Designing an antibody Fv against a putative Trypanosoma brucei RNA-binding protein

The target is a putative RNA-binding protein from Trypanosoma brucei, possibly just one domain of it. The site spans several strands and the neighboring helix and loop residues.

Target sequence: GSHMRVQVSGLSDETTWHTLKDHLRQAGEVTFCKVFSGGRAVVEFVTPEDAARAITELQASELEGATLFLR

Starting Fv: VH: EVQLQQSGAEVVRSGASVKLSCTASGFTLSDYVTHWVKQRPEKGLEWIGWIFSEEFIDYVPKFQGKATMTADTSSNTAYLQLSSLTSEDTAVYYCNADQPKLYRGMEYWGQGTLVTVSA VL: DIVMTQSQKFMSTSVGDRVSITCKASQNILSDLAWYQQKPGQSPKLMIYSASNRYTGVPDRFTGSGSGTDFTLTISNMQSEDLADYFCQQSYGLPLTFGAGTKLELK

Structure prediction before any mutation:
């Protein structure tokens, strides 16, 4: 996939693209955030460096009661 | 010149299956979320589901088992297969494309394919 | 499912009029709402996204407003080419759902 793209899993059912995007902004500016069923999402950052930072620094982070897996 | 071109109208017997196609030109379909929408005059627009690459597929529960969405990147074409057809499946079926980075929704629409299910 | 209600199925109007079409969501959907126009024999066209943003090429007489549960599409100075069905659609939650539509007709 794209070096700027991050796949997310483990999301709570209450998580929306709005809340996920806000959470991931800790690692960089998000250009794309789409939440799918089953607690999965695809997110894209402006730069590959920000995507890599998200995977490293937000790995196992908590959002709305759920522990996230990023890859 | 951006376009979604759908396959032609189908007249099919009850109980059969049909496979509809939707070919993109002017853009790469796998970069977009492809939606399929059913329209009957008395029932309005019904979202069937969406597909983003072959990894991310969601269906409305009532279409689970009825509809199968696939895509072929090499031909830039999305497909909708409808199985076990009944008169309730008689409708116009639209594909459309949603550019996820722009958050604009169902931006590009195909012209629609009429499926008529006969007894 | 989030139910989108367009309470007026038909609206009679005249060229030059100001027309307001309403759409109510069964729960708060923030501003995750789009409006589509559909003329007979044609596919729907995106008019408004994110409740209030006009899509490219849409005349400025089309205005979207509202947030939360109550949304309005307003057409100022209605033109004959604006006679169509109008549908709202929420993208806040799955499944994505449409309103039943509002058909504009000449008086």
């Amino acid at each position: 996939g794209s070096h700027m793209r991050v796949q997310v899993s483990g999301l709570s059912d209450e998580t929306t693209w709005h809340t996920l995007k806000d959470h991931l902004r800790q690692a960089g500016e998000v250009t794309f955030c789409k939440v799918f069923s089953g607690g999965r999402a695809v997110v894209e950052f402006v730069t590959p460096e920000d995507a890599a930072r998200a995977i490293t620094e937000l790995q196992a982070s908590e959002l709305e009661g759920a522990t996230l897996f990023l890859r | 010149e951006v376009q979604l071109q759908q396959s032609g109208a189908e007249v099919v017997r009850s109980g059969a299956s049909v496979k509809l196609s939707c070919t993109a030109s002017g853009f790469t379909l796998s970069d977009y979320v492809t939606h399929w929408v059913k329209q009957r005059p008395e029932k309005g627009l019904e979202w069937i589901g969406w597909i983003f690459s072959e990894e991310f597929i969601d269906y409305v529960p009532k279409f689970q088992g009825k509809a199968t969405m696939t895509a072929d990147t090499s031909s830039n074409t999305a497909y909708l297969q409808l199985s076990s057809l009944t008169s309730e499946d008689t409708a116009v079926y639209y594909c459309n494309a949603d550019q996820p980075k722009l958050y604009r929704g169902m931006e590009y629409w195909g012209q629609g394919t009429l499926v008529t299910v006969s007894a | 499912d989030i139910v989108m209600t367009q309470s007026q199925k038909f609206m009679s109007t005249s060229v030059g009029d100001r027309v307001s079409i309403t759409c109510k969501a069964s729960q708060n959907i923030l501003s995750d709402l789009a409006w589509y126009q559909q003329k007979p024999g044609q596919s729907p066209k995106l008019m408004i996204y994110s409740a209030s943003n006009r899509y490219t090429g849409v005349p400025d007489r089309f205005t979207g407003s509202g947030s939360g549960t109550d949304f309005t599409l307003t057409i100022s100075n209605m033109q004959s080419e604006d006679l169509a069905d109008y549908f709202c659609q929420q993208s806040y939650g799955l499944p994505l759902t449409f309103g039943a539509g509002t058909k504009l007709e000449l008086k």

Binder residues carry H: for the heavy chain or L: for the light chain, and target residues have no prefix. Numbering is sequential along each chain and follows no antibody scheme. The strands present hydrophobic F32, F36 and V42 among charged R5, K34, R40 and E44 and polar Q7 and S37. Loop residues D13 to T16 lead into helical W17, H18 and K21. All structures and binding effects here are computed predictions, and none has been measured.

The first candidate combines H:D58H and H:Y103F. H:D58 hydrogen-bonds to the side chain and backbone of S37, while H:Y103 lies against W17 and F32 and bonds to the C33 backbone. The pair ranks lower than the start, which remains the working design. No reliable pose emerges, so lost hydrogen bonds are only a possible explanation.

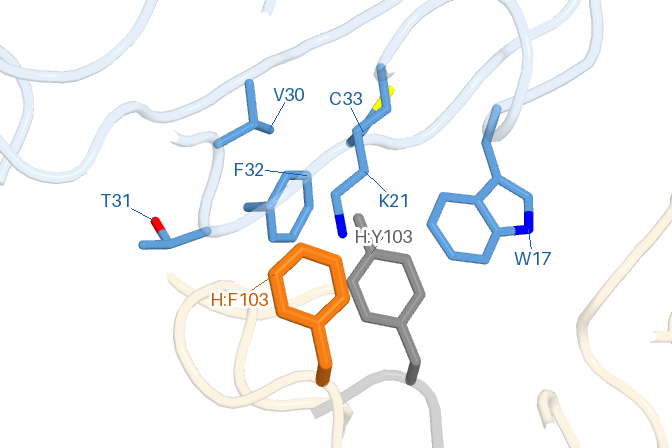
H:Y103F near W17, F32 and C33, with the old side chain gray, the new one orange and target residues blue. Throughout, dashed lines are the polar contacts of just the one model drawn; a bond that most other predictions lack is treated as absent in the text.

Next comes H:F52K in CDR-H2, where the phenylalanine rests against F32, F36 and V42. This is computed to be strongly unfavorable. The complex cannot be modelled with confidence, but a charged lysine is probably a poor substitute for a ring on this hydrophobic patch.

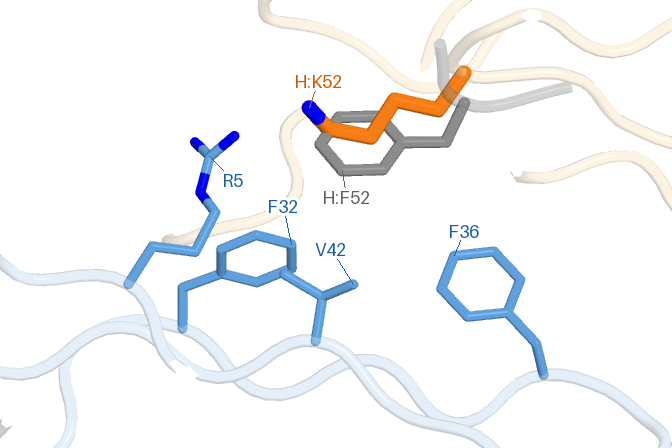
H:F52K laid onto the earlier pose, with R5, F32, F36 and V42.

H:D98S and L:Y92W replace an aspartate salt-bridged to K34 and a tyrosine touching T16. The candidate ranks far lower, and its placement is uncertain. Serine cannot supply the negative charge and tryptophan may crowd the loop, so either could be responsible.

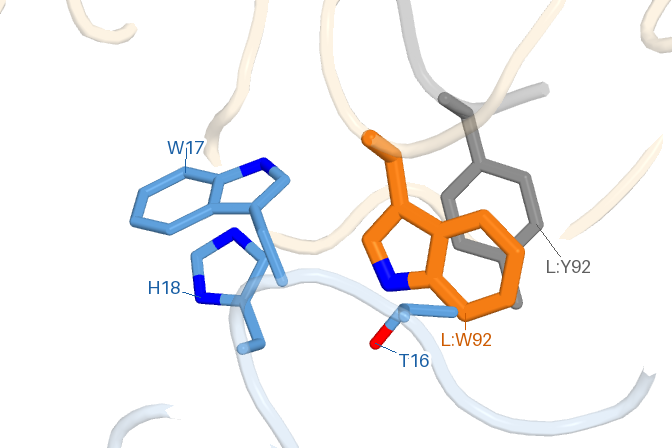
L:Y92W beside T16, W17 and H18.

Another candidate pairs H:F56L with H:Y103R. H:F56 covers Q7, F36, R40 and V42, and H:Y103 meets W17, F32 and C33. Together the changes are expected to reduce affinity. With no dependable structure, the loss of two aromatic surfaces is a tentative reason.

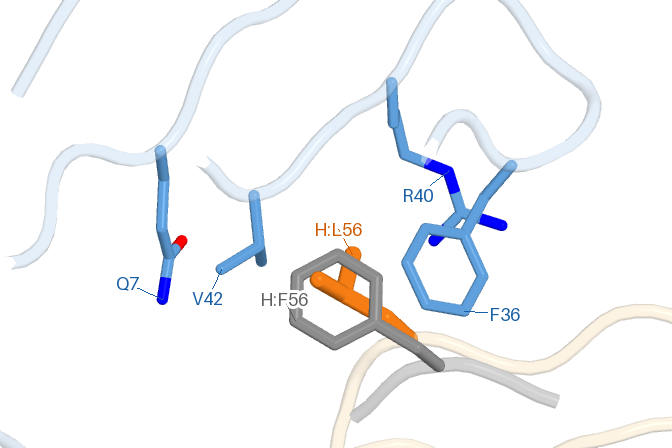
H:F56L among Q7, F36, R40 and V42.

H:E55D shortens an acid that hydrogen-bonds to Q7 and has a backbone hydrogen bond with R40. The ranking is essentially unchanged, and the change is not kept. Aspartate retains the R40 bond but loses the one to Q7, which suggests that the latter contributes little.

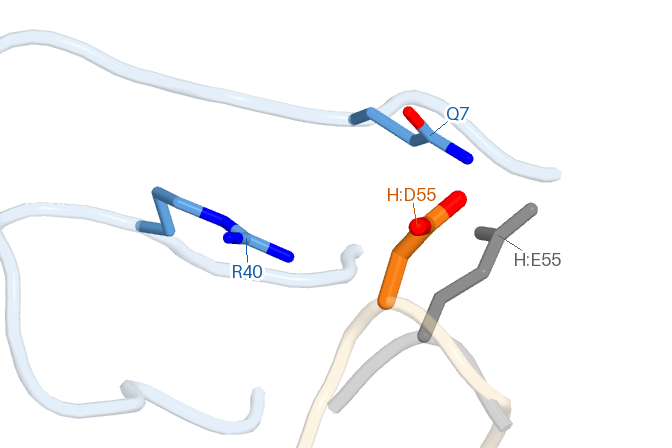
H:E55D with Q7 and R40.

H:Y103I, on its own, removes the ring that contacts W17 and F32 along with the bond to C33. It is computed to be about neutral, so tyrosine stays. Isoleucine makes no lasting contact, but neighboring H:R104 now rests on W17, while also approaching the like-charged K34. The loop may compensate by rearranging, and the tyrosine appears replaceable.

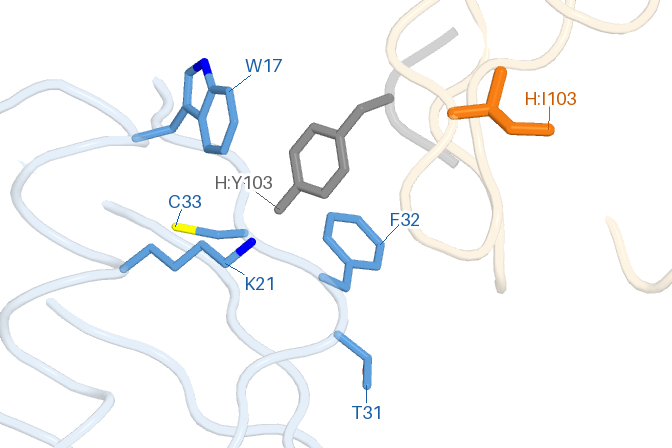
H:Y103I near W17, K21, F32 and C33.

H:D98E lengthens the CDR-H3 acid that pairs with K34. This candidate ranks higher and becomes the working design. Glutamate keeps the salt bridge, while H:E55 loses its backbone bond with R40. The extra methylene may let the charges meet more comfortably, although the contacts alone do not explain the gain.

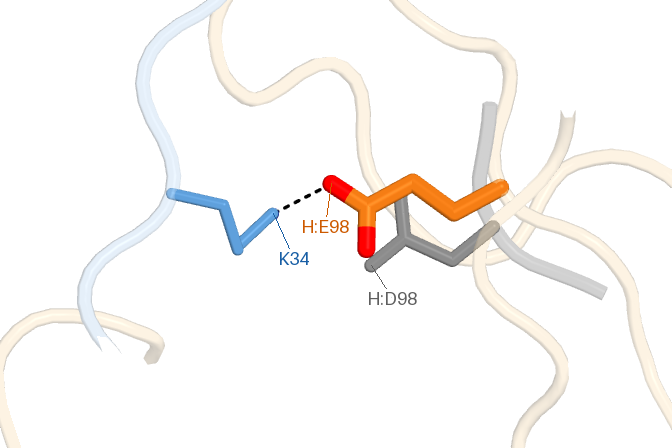
H:D98E beside K34.

On that background, H:E98W and H:L102W replace the partner of K34 and a leucine that now touches W17, K21 and C33. The pair is expected to reduce affinity sharply. No trustworthy pose results. Losing the salt bridge and fitting two bulky rings into one loop are both plausible costs.

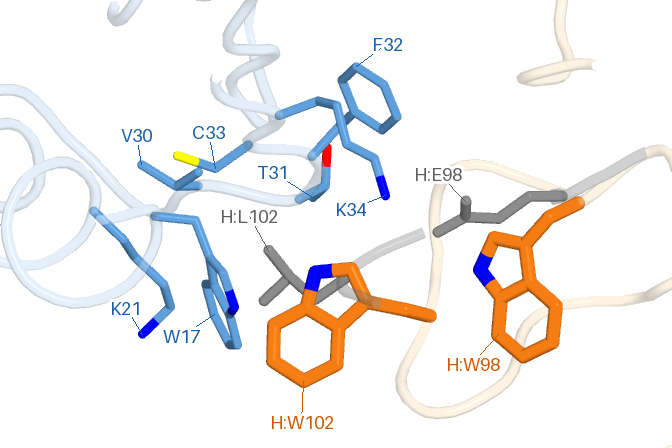
H:E98W and H:L102W laid onto the earlier pose, near W17, K21, C33 and K34.

H:I57A comes with L:D32S. H:I57 only grazes R40, whereas L:D32 sits against W17 and H18 and hydrogen-bonds to both. The result ranks far lower, with the binding geometry unresolved. Weaker bonding to the helix seems the likelier cause, though the isoleucine could also support its own loop.

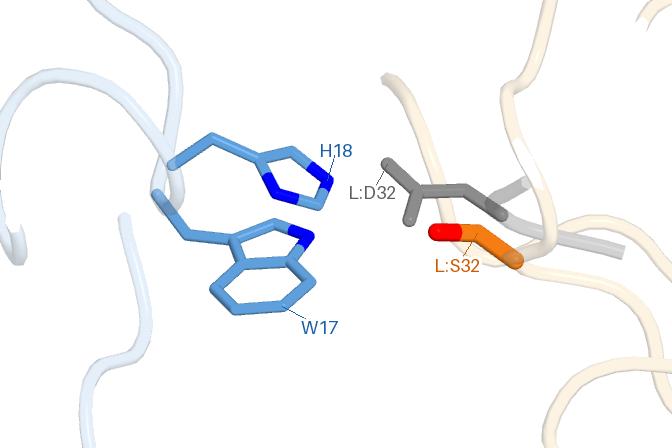
L:D32S with W17 and H18.

The next changes are H:S53D, at a serine just brushing R5, and L:G93R, at a glycine with no persistent target contact. They are computed to be favorable, and both join H:D98E in the working design. L:R93 hydrogen-bonds to the backbone of D13 and E14, and L:Y92 gains contact with H18, while H:D53 still only skims R5. Arginine's reach and hydrogen-bond donors suit this acidic loop and may explain the gain, but neither change is tested alone.

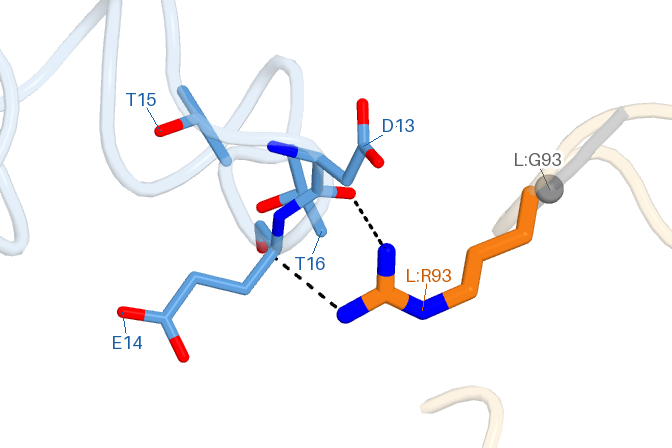
L:G93R beside D13, E14, T15 and T16.

H:L102T and L:L30F alter two leucines. In the working design, H:L102 lies along K21 and V30 through C33, sharing a backbone-to-backbone hydrogen bond with T31, and L:L30 touches H18. This candidate ranks lower. Neither new residue holds a steady contact, and the H:D31 salt bridge to R5 and the H:V33 contact with K34 disappear. H:K101 gains a bridge to E44 and H:Y103 a bond to C33, apparently too little to offset the losses.

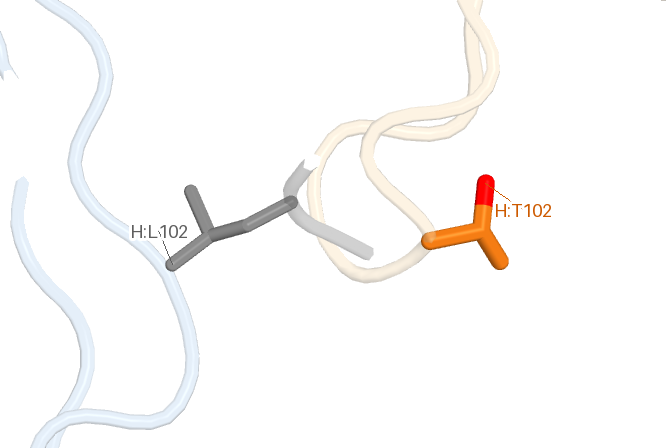
H:L102T, with the old binder laid onto the new pose.

H:L102F changes the same strand-facing leucine, and L:D32N neutralizes the acid bonded to W17 and H18. The combination is computed to be strongly unfavorable. Phenylalanine finds no stable contact and asparagine scarcely reaches the helix, although H:Y103 regains its C33 bond. Loosening two neighboring attachments at once probably accounts for the drop.

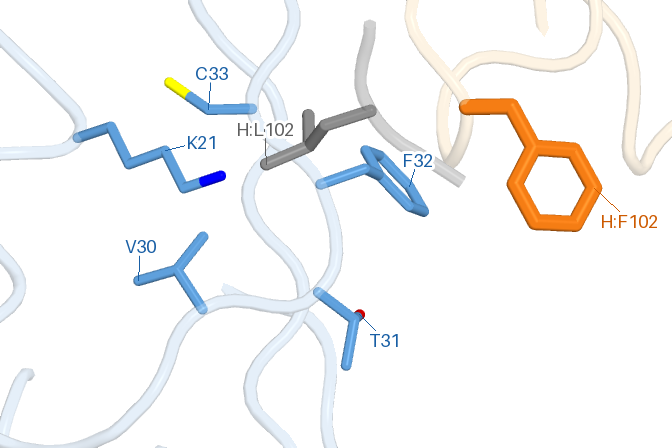
H:L102F with K21 and V30 through C33.

H:P100G and H:Y103R replace a proline resting on F32 and the tyrosine, which at this stage contacts W17 and hydrogen-bonds to K21. They are expected to reduce affinity. Glycine only brushes F32 and K34, arginine has no settled partner, and H:L102 loses its T31 bond and C33 contact. The R5 salt bridge also passes from H:D31 to H:D53. A more flexible CDR-H3 may sit less securely on the strands.

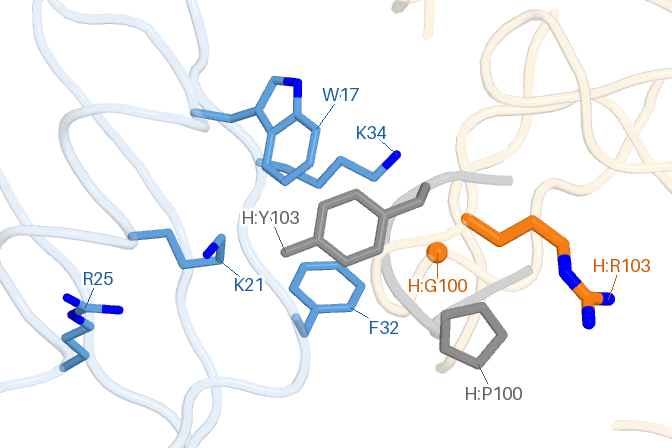
H:P100G and H:Y103R near W17, K21, F32 and K34.

H:D58I and L:D32Y exchange two aspartates, the first touching F36 and bonding to S37, the second bonding to W17 and H18. This candidate ranks far lower and yields no convincing pose. Isoleucine has no side-chain hydrogen-bonding group and tyrosine needs much more room, so both polar attachments may suffer.

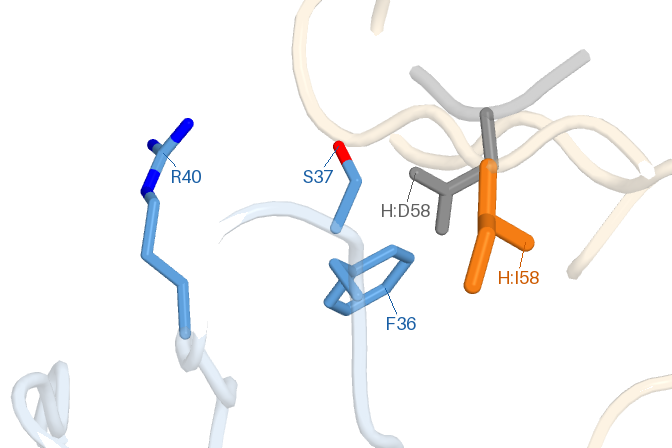
H:D58I beside F36, S37 and R40.

H:V33F enlarges a CDR-H1 valine lying against K34, and L:Y92L trims the tyrosine touching T16 and H18. The pair is expected to enhance affinity greatly, and both changes are kept. H:F33 reaches F36 as well as K34, while L:L92 retains only T16. H:D53 takes over the R5 salt bridge from H:D31, H:D58 gains one with R40, and H:K101 settles against F32, although H:F52 gives up F36 and V42. The added ring may fill space over the strands, but the credit belongs to the pair.

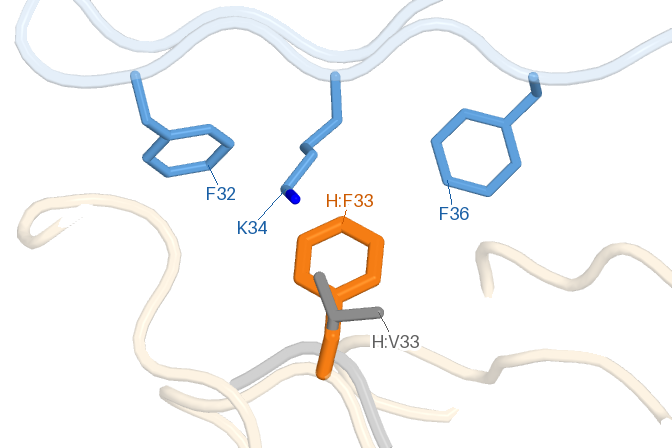
H:V33F with F32, K34 and F36.

This is the best design overall, and it ranks far higher than the start. It carries H:V33F, H:S53D, H:D98E, L:Y92L and L:G93R, and its interface is predicted with confidence.

Final Fv: VH: EVQLQQSGAEVVRSGASVKLSCTASGFTLSDYFTHWVKQRPEKGLEWIGWIFDEEFIDYVPKFQGKATMTADTSSNTAYLQLSSLTSEDTAVYYCNAEQPKLYRGMEYWGQGTLVTVSA VL: DIVMTQSQKFMSTSVGDRVSITCKASQNILSDLAWYQQKPGQSPKLMIYSASNRYTGVPDRFTGSGSGTDFTLTISNMQSEDLADYFCQQSLRLPLTFGAGTKLELK

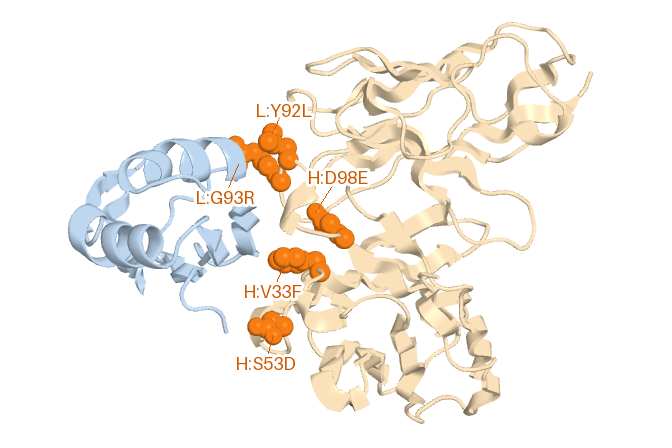
The whole final complex, with the target pale blue, the binder pale orange and side chains that differ from the start as orange spheres.

For this target, the predictions favor an aromatic center surrounded by matched charges. H:F33 and H:W50 cover K34 and F36, H:F52 meets R5 and F32, and H:F56 covers Q7, F36 and V42, with H:P100 also resting on F32. Around them, the acids H:E98, H:D53 and H:D58 pair with K34, R5 and R40 respectively, and H:K101 pairs with E44. H:D58 also bonds to S37. Glutamate over aspartate at H:98 is the only gain traced to a single change.

On the helix and loop side, the predictions favor a small acid at L:32 for W17 and H18, arginine at L:93 for the D13 and E14 backbone, and leucines at L:30, L:92 and L:94 against H18, T16 and nearby F36. H:55 tolerates aspartate and H:103 tolerates isoleucine. The clearest thing to avoid is lysine at H:52. Candidates that remove the acid at H:58, H:98 or L:32, replace H:L102, or put arginine at H:103 also consistently rank lower, though that evidence comes entirely from paired changes.